The starting design is an antibody Fv that sits against a C40 family peptidase from Bacillota, mainly through its heavy CDR-H2 and CDR-H3 loops. Nothing is measured in the lab: every structure and effect here is a computed prediction.

Target: MGVPYVWGGTAPDGWDCSGYTQYVMKENGITIPRTAVEQYNTGTAVNKTDLKAGDLVFFTTYKPGASHVGFYMGDGKFIHASSAAKEVTINSLSEDYYTQHYIGARRYIQ

Starting design: VH: EVKLVESGEGLVKPGGSLKLSCAASGFTFSSYAMSWVRQTPEKRLDWVAYIRKSGSGAYYADTVKGRFTISRDNARNTLYLQMSSLKSEDTAMYYCTRNHILPYESYMDVWGTGTTVTVSS VL: DIVMTQSQKFMSTSVGDRVSVTCKASQNVYEAVAWYQQKSGQSPKVVIYSASFRFSGVPDRFTGSGSGTDFTLTISNVQSEDLAEYFCHQSKQDPQTFGGGTKLEIK

Predicted structure:
């Protein structure tokens, strides 16, 4: 159905975007790699039109390739640990920034 | 309509204290991190402080650390800046700002109308 | 701290001209730069974010460019309502810092 929420609002100090996704998946009994690049290279590819809640969404940011990752939540929104916010936050895939920086999605949850 | 309105302006002697408030309306306040930014009489913009959307976590410019406290009351849609040990260089127009968050950067997509703090002998 | 330098404090131009406001960061800030417009007696308003994205409602005559350390806000076909002071801002690293401002005057 949907990705279970483990806890609200704030990433602990010392977690980056892929550490957040790894933690949430671990709390749901699923092991995924530590880095965004490895998470992008390991999961089952999903077309943007086929996104379901719990799919991982990936972006190119300050470096080439998969440098940022979050969880798709449905309704065009995703949740992620943001270095700038210093916490977990929700953004829309339809924002110009995220549209232009999107590189793909991966599914780990059937 | 999204609005931020500051209050608490004052003329204070050096060493004094003042508390600023910022009333937010037209958006879900508890969903946004907030900042204070000040503008000196010379028109220079100085970032002052940042607070996470929950209120758990505050970050300060070095020039105000230990003297200023940023806080928020999400039930009242209000941001605060408690200022103490005020110095003449704290004289400025103080703006409340809403932050739009990207993965490794942010920008202030809403600014309040500003409130004036004057520190003078 | 990352110093943001706007080397031109004042710029004078005419309606219809093209003007470029520059900003230099003291170290790499990637694209973590925003530009703010402040008209006399008003609060600042964001016009450009992430170096080159126009904020909603900003006319397309405003363009931002640059990455790393060198950034430019360009206003094409300048209009009288573009009379304002313009500030760059970096958010790559705390403390967030602003440039000193460039005041655009229209002849």
């Amino acid at each position: 159905m949907g990705v279970p929420y483990v806890w609200g609002g704030t990433a602990p100090d010392g977690w980056d975007c892929s550490g957040y996704t790894q933690y949430v998946m671990k709390e749901n009994g699923i092991t995924i790699p530590r880095t965004a690049v490895e998470q992008y290279n390991t999961g089952t590819a999903v077309n943007k039109t086929d996104l379901k809640a719990g799919d991982l969404v990936f972006f190119t940011t300050y470096k080439p390739g998969a440098s940022h990752v979050g969880f798709y939540m449905g309704d065009g929104k995703f949740i992620h640990a943001s270095s700038a916010a210093k916490e977990v936050t929700i953004n829309s895939l339809s924002e110009d920034y995220y549209t232009q920086h999107y590189i793909g999605a991966r599914r780990y949850i059937q | 309509e999204v609005k931020l309105v500051e209050s608490g302006e004052g003329l204070v002697k050096p060493g004094g204290s003042l508390k600023l408030s910022c009333a937010a309306s037209g958006f879900t306040f508890s969903s946004y991190a907030m900042s204070w930014v000040r503008q000196t009489p010379e028109k220079r913009l100085d970032w002052v402080a940042y607070i996470r959307k929950s209120g758990s976590g505050a970050y300060y410019a070095d020039t105000v650390k230990g003297r200023f406290t940023i806080s928020r009351d999400n039930a009242r849609n209000t941001l605060y800046l408690q200022m103490s040990s005020l110095k003449s260089e704290d004289t400025a127009m103080y703006y409340c700002t809403r932050n739009h968050i990207l993965p490794y950067e942010s920008y202030m997509d809403v600014w309040g109308t500003g409130t004036t703090v004057t520190v003078s002998s | 701290d990352i110093v943001m330098t706007q080397s031109q404090k004042f710029m004078s131009t005419s309606v219809g001209d093209r003007v470029s406001v520059t900003c230099k960061a003291s170290q790499n800030v990637y694209e973590a730069v925003a530009w703010y417009q402040q008209k006399s007696g008003q609060s600042p308003k964001v016009v450009i974010y992430s170096a080159s994205f126009r904020f909603s409602g900003v006319p397309d005559r405003f363009t931002g460019s640059g990455s790393g350390t060198d950034f430019t806000l360009t206003i094409s076909n300048v209009q009288s309502e573009d009379l304002a002071e313009y500030f760059c801002h970096q958010s790559k690293q705390d403390p967030q810092t602003f440039g000193g401002g460039t005041k655009l005057e229209i002849k």

Numbering is sequential along each chain. In CDR-H3, heavy Pro103 nestles among target Thr61, His68, Tyr97 and Tyr98, while its backbone hydrogen bonds to target Ser82, Ser83 and Ala84. CDR-H2 lies along target Ala85 to Val88, and the light chain reaches target Tyr62, Lys86 and the helix bearing Tyr97.

The first design changes heavy serine 56 to glutamine and heavy proline 103 to phenylalanine. Its predicted binding trails that of the start. Heavy position 56 makes no lasting contact either way. The phenylalanine reaches further, to target Phe59, Phe78 and His80, but heavy Tyr104 loses target His68 and Ser83. The ring may displace its neighbor, though neither substitution is tested alone.

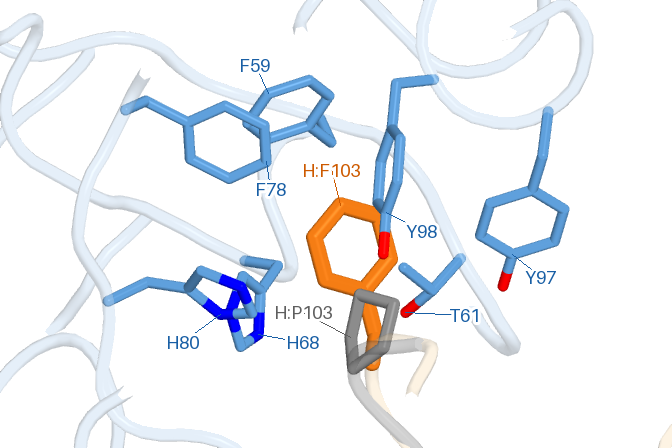
Heavy proline 103 to phenylalanine near target Phe59, His68, Phe78 and His80, with the old side chain gray, the new one orange and target residues blue. These views use one predicted model apiece and draw its polar contacts as dashes; the text follows the consensus of the predictions, so the two can differ.

For the heavy serine 106 to valine design, predicted affinity improves. Serine only grazes target Ala84, whereas valine rests against it, plausibly a better nonpolar match for its methyl group. Light Phe53 also gains contact with target His101. This becomes the working design.

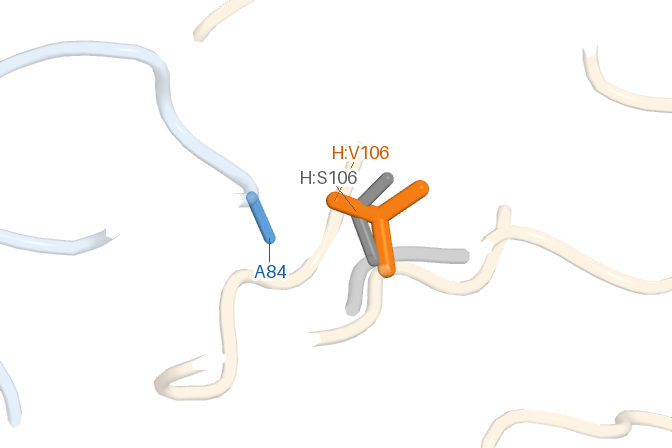
Heavy serine 106 to valine beside target Ala84.

With heavy lysine 53 to serine and heavy valine 106 to leucine, affinity is expected to increase. Position 53 trades its salt bridge and packing with target Glu87 for a side-chain hydrogen bond, keeps its backbone bond there, and loses its bond to target Val88. Leucine has no stable target contact. The contacts do not explain the gain or apportion it, and both substitutions are carried forward.

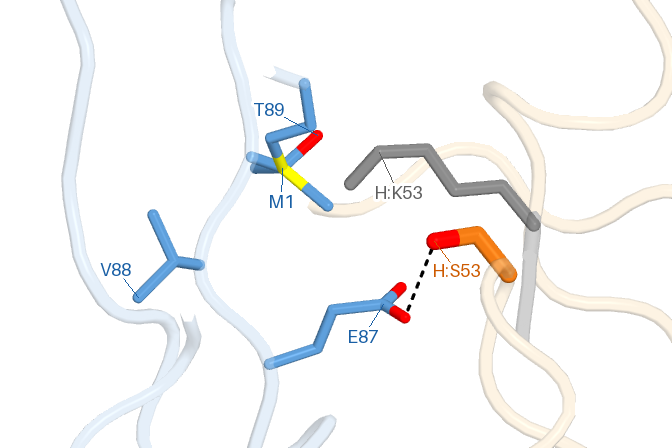
Heavy lysine 53 to serine near target Glu87, Val88 and Thr89.

Following heavy proline 103 to aspartate, computed affinity decreases relative to the working design. Aspartate hydrogen bonds to target Thr61 and Tyr97 but no longer packs against Tyr98, and heavy Tyr104 loses target Thr61. Burying a charge among aromatic rings probably costs more than the new bonds repay, and proline stays.

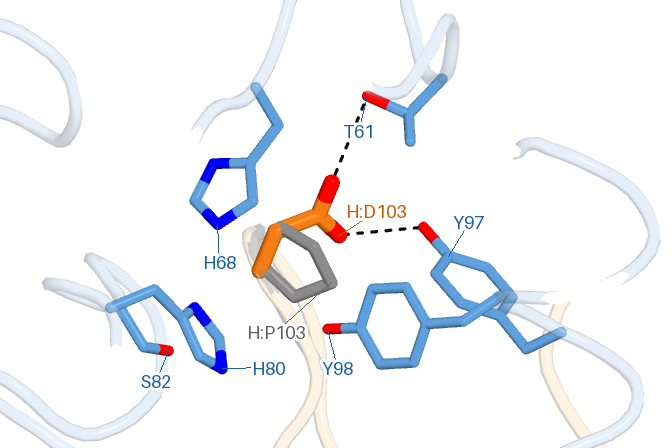
Heavy proline 103 to aspartate among target Thr61, His68, Tyr97 and Tyr98.

Compared with the working design, the binder carrying light serine 50 to methionine shows a large predicted loss of affinity. Both of these CDR-L2 side chains lie against target Tyr97. Heavy Arg52 gains a salt bridge to target Asp13, while heavy Tyr104 loses target His68. There may be too little room for methionine, and serine is kept.

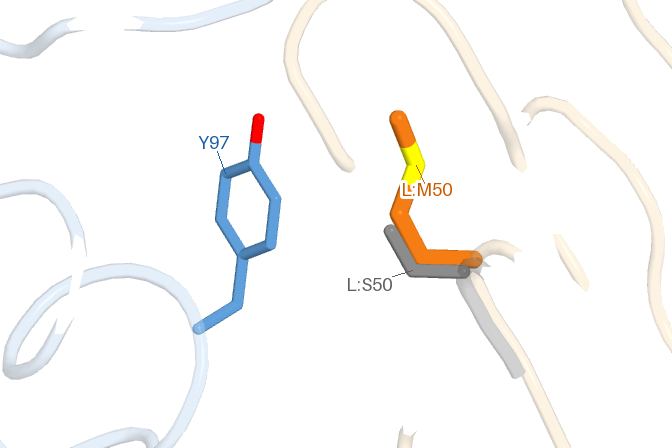
Light serine 50 to methionine beside target Tyr97.

Modelled binding by the heavy histidine 100 to asparagine design falls far behind that of the working design. Histidine hydrogen bonds to target Glu95, while asparagine only brushes target Asn91 and Glu95, probably lacking the reach. Heavy Arg52 again bridges to target Asp13, but histidine stays.

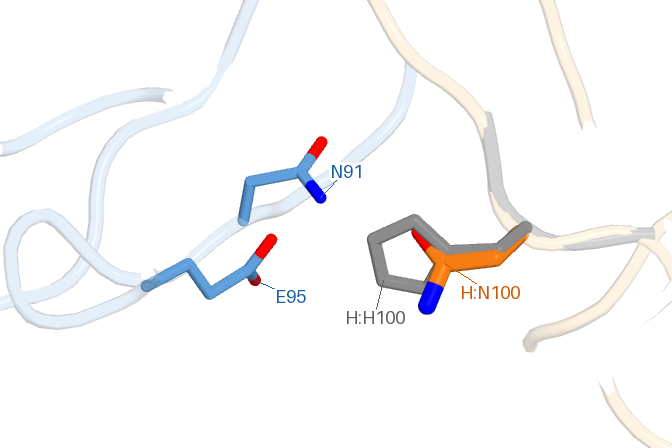
Heavy histidine 100 to asparagine near target Asn91 and Glu95.

For heavy glutamate 105 to serine, predicted affinity declines. Glutamate lightly touches target Ala84 and Tyr97, and serine keeps only the former. Heavy Arg52 and Tyr59 both gain bonds to target Asp13, so the contacts offer little explanation. Glutamate is retained.

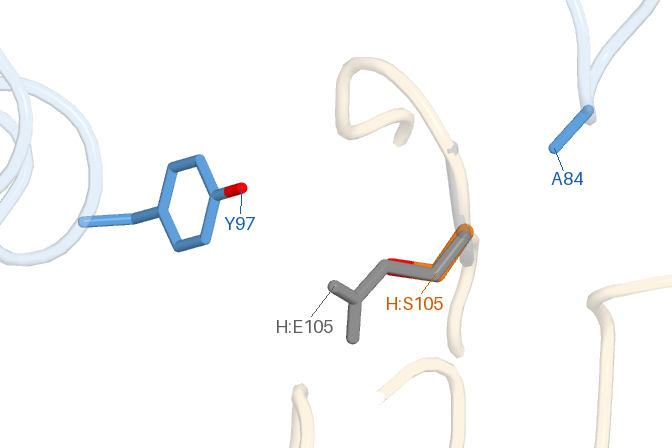
Heavy glutamate 105 to serine near target Ala84 and Tyr97.

On changing heavy serine 54 to arginine, affinity is expected to rise. The CDR-H2 serine skims target Glu87, and arginine skims both that residue and target Gly9. No firm contact accounts for the gain, although a positive charge may suit the acidic surface around target Asp13 and Glu87. Arginine joins the working design.

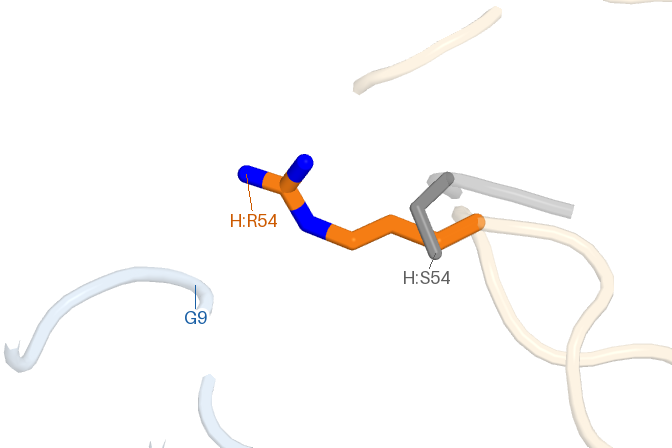
Heavy serine 54 to arginine near target Gly9.

After heavy arginine 52 to threonine together with heavy proline 103 to aspartate, computed affinity decreases. In the working design, heavy Arg52 now forms a salt bridge with target Asp13, bonds to the backbone of Lys86 and lies against Lys86 and Glu87. Threonine keeps only the Glu87 contact, while heavy Ser56 gains a bond to target Thr10. Aspartate again gives up packing against target Tyr98. Neither substitution is kept.

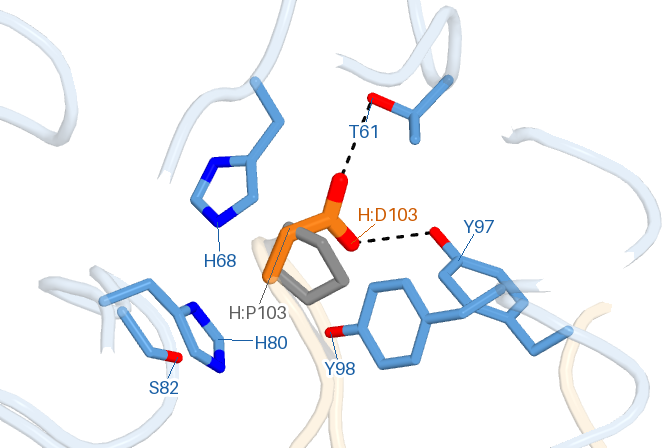
Heavy proline 103 to aspartate with target Thr61, His68, Ser82, Tyr97 and Tyr98.

Against the working design, the binder with heavy arginine 52 to histidine and heavy serine 53 to asparagine shows a steep loss of predicted affinity. Histidine bonds to the backbone of target Ala85 and Lys86 but lacks the Asp13 salt bridge and Lys86 packing. Asparagine holds target Glu87 only through a backbone bond, without serine's side-chain bond. Either substitution could be responsible, and both are dropped.

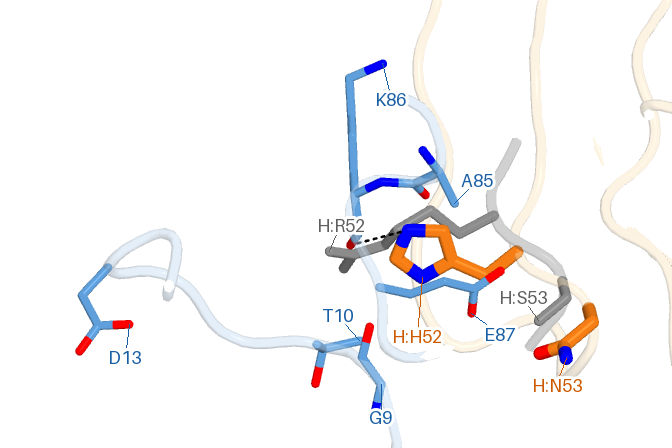
Heavy arginine 52 to histidine and serine 53 to asparagine near target Asp13, Ala85, Lys86 and Glu87.

When heavy glutamate 105 to serine is made with heavy Arg54 present, predicted binding lags far behind that of the working design. The faint contact with target Tyr97 again disappears, and heavy Ile101 gains a backbone bond to target Tyr98. Neither explains so large a loss. Glutamate, which stays, may support the loop's shape or charge balance.

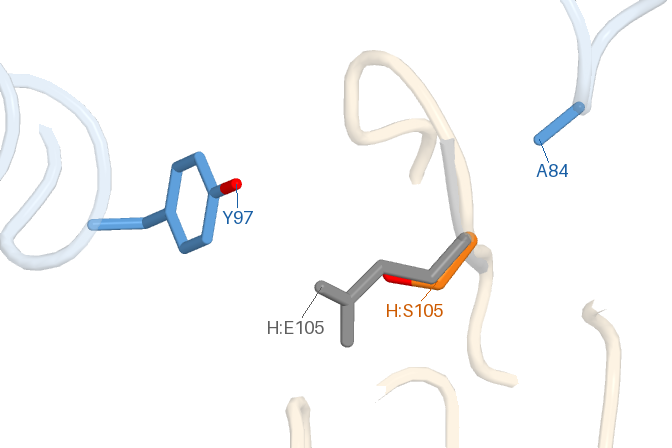
Heavy glutamate 105 to serine beside target Ala84 and Tyr97.

For light serine 50 to aspartate, modelled affinity declines sharply. Contact with target Tyr97 persists, so no lost interaction explains it. Since nonpolar methionine and charged aspartate both fare badly, the retained serine's small size is probably what matters.

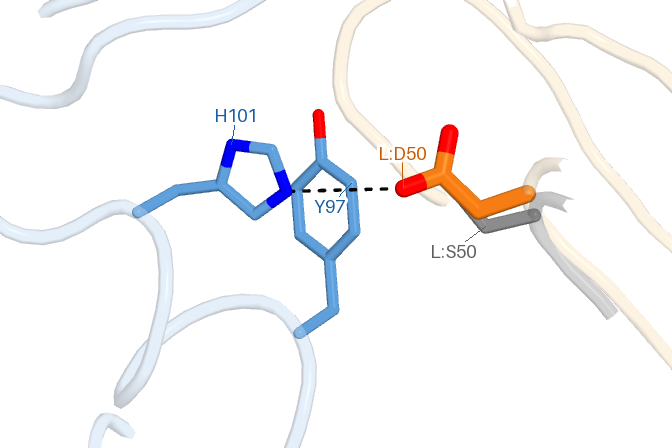
Light serine 50 to aspartate near target Tyr97 and His101.

With heavy arginine 52 to threonine alone, affinity is expected to stay about the same. The interactions with target Asp13 and Lys86 vanish, leaving only packing against Glu87. They appear dispensable, which points to heavy Asp103 as the liability in the earlier pairing. The working design keeps arginine.

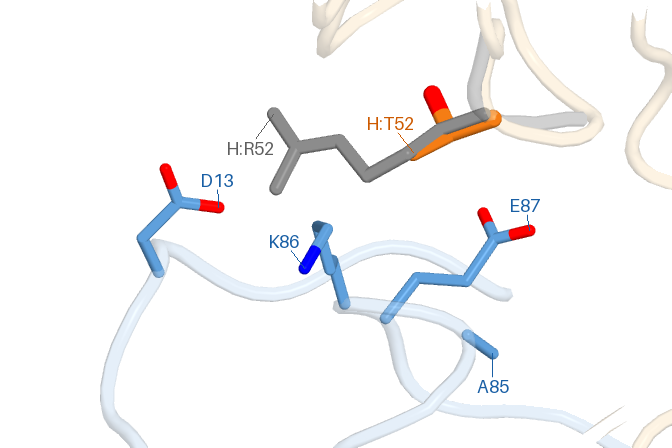
Heavy arginine 52 to threonine near target Asp13, Lys86 and Glu87.

Following heavy arginine 52 to lysine and heavy tyrosine 104 to glutamate, computed affinity is roughly maintained. Lysine reproduces arginine's contacts. Tyrosine lies against target Thr61, Tyr62, His68 and Ser83 and bonds to the Ser67 backbone, whereas glutamate only bonds to Thr61 and rests on Tyr62. New contacts from heavy Glu105 and light Lys92 to target Tyr62 may compensate. The pair is not adopted.

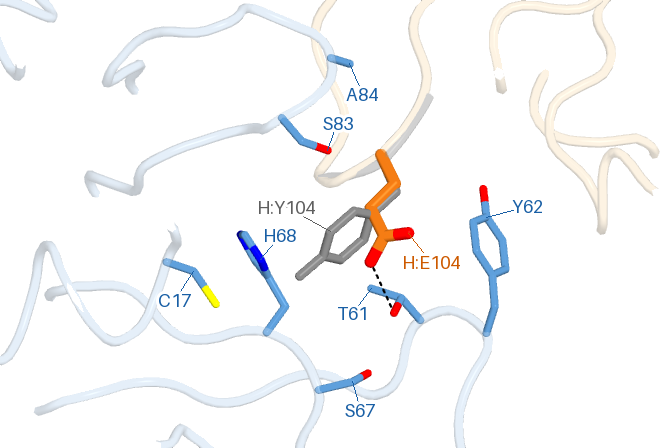
Heavy tyrosine 104 to glutamate among target Thr61, Tyr62, Ser67, His68 and Ser83.

Relative to the working design, the binder carrying heavy tyrosine 59 to lysine and heavy proline 103 to valine shows a large predicted loss of affinity. Lysine gives up tyrosine's packing against target Lys86, perhaps repelled by the like charge, and valine loses target Tyr97 and Tyr98. Heavy Tyr50 and Tyr104 also lose bonds to the target backbone, although heavy His100 and Glu105 gain bonds elsewhere. The two substitutions' effects cannot be separated, and neither is kept.

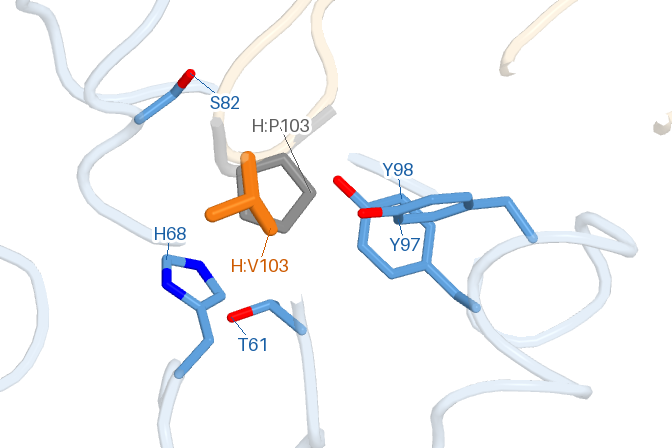
Heavy proline 103 to valine among target Thr61, His68, Tyr97 and Tyr98.

Predicted binding by the heavy tyrosine 104 to threonine design resembles that of the working design. Threonine merely grazes target Tyr62, Ser83 and Ala84, so tyrosine's broad contacts apparently add less than their extent suggests. The working design is unchanged.

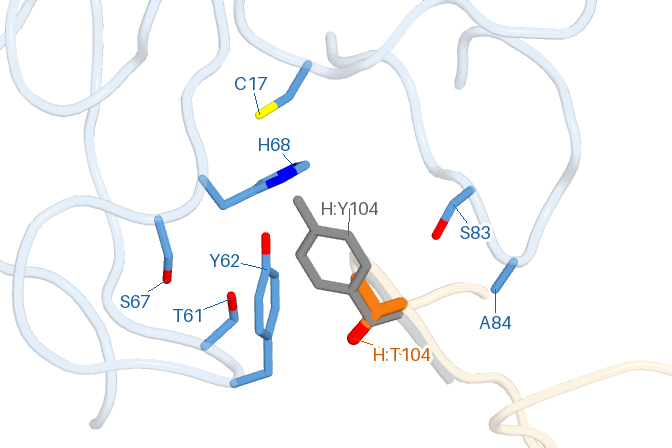
Heavy tyrosine 104 to threonine near target Tyr62, Ser83 and Ala84.

The best design overall carries heavy lysine 53 to serine, serine 54 to arginine and serine 106 to leucine. It is predicted to bind far better than the start, and its interface is modelled with confidence.

Final design: VH: EVKLVESGEGLVKPGGSLKLSCAASGFTFSSYAMSWVRQTPEKRLDWVAYIRSRGSGAYYADTVKGRFTISRDNARNTLYLQMSSLKSEDTAMYYCTRNHILPYELYMDVWGTGTTVTVSS VL: DIVMTQSQKFMSTSVGDRVSVTCKASQNVYEAVAWYQQKSGQSPKVVIYSASFRFSGVPDRFTGSGSGTDFTLTISNVQSEDLAEYFCHQSKQDPQTFGGGTKLEIK

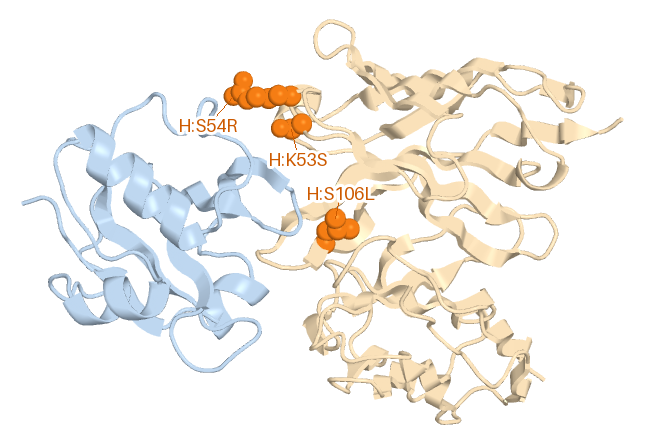
The final complex, with the target pale blue, the binder pale orange and side chains that differ from the start as orange spheres.

The predictions favor a CDR-H3 whose backbone pairs with target Ser82 to Ala84, with heavy Pro103 against target Tyr97 and Tyr98, heavy His100 reaching target Glu95, and glutamate at heavy 105 despite its sparse contacts. Light 50 is best left a small serine. Gains come at the margins: arginine at heavy 54, and either valine at heavy 106 or leucine there paired with serine at heavy 53. Heavy 52 and 104 look important but each tolerates threonine. The predictions argue against replacing heavy Pro103 even for extra contacts, shortening heavy 100 or 105, enlarging light 50, or pairing histidine at heavy 52 with asparagine at 53.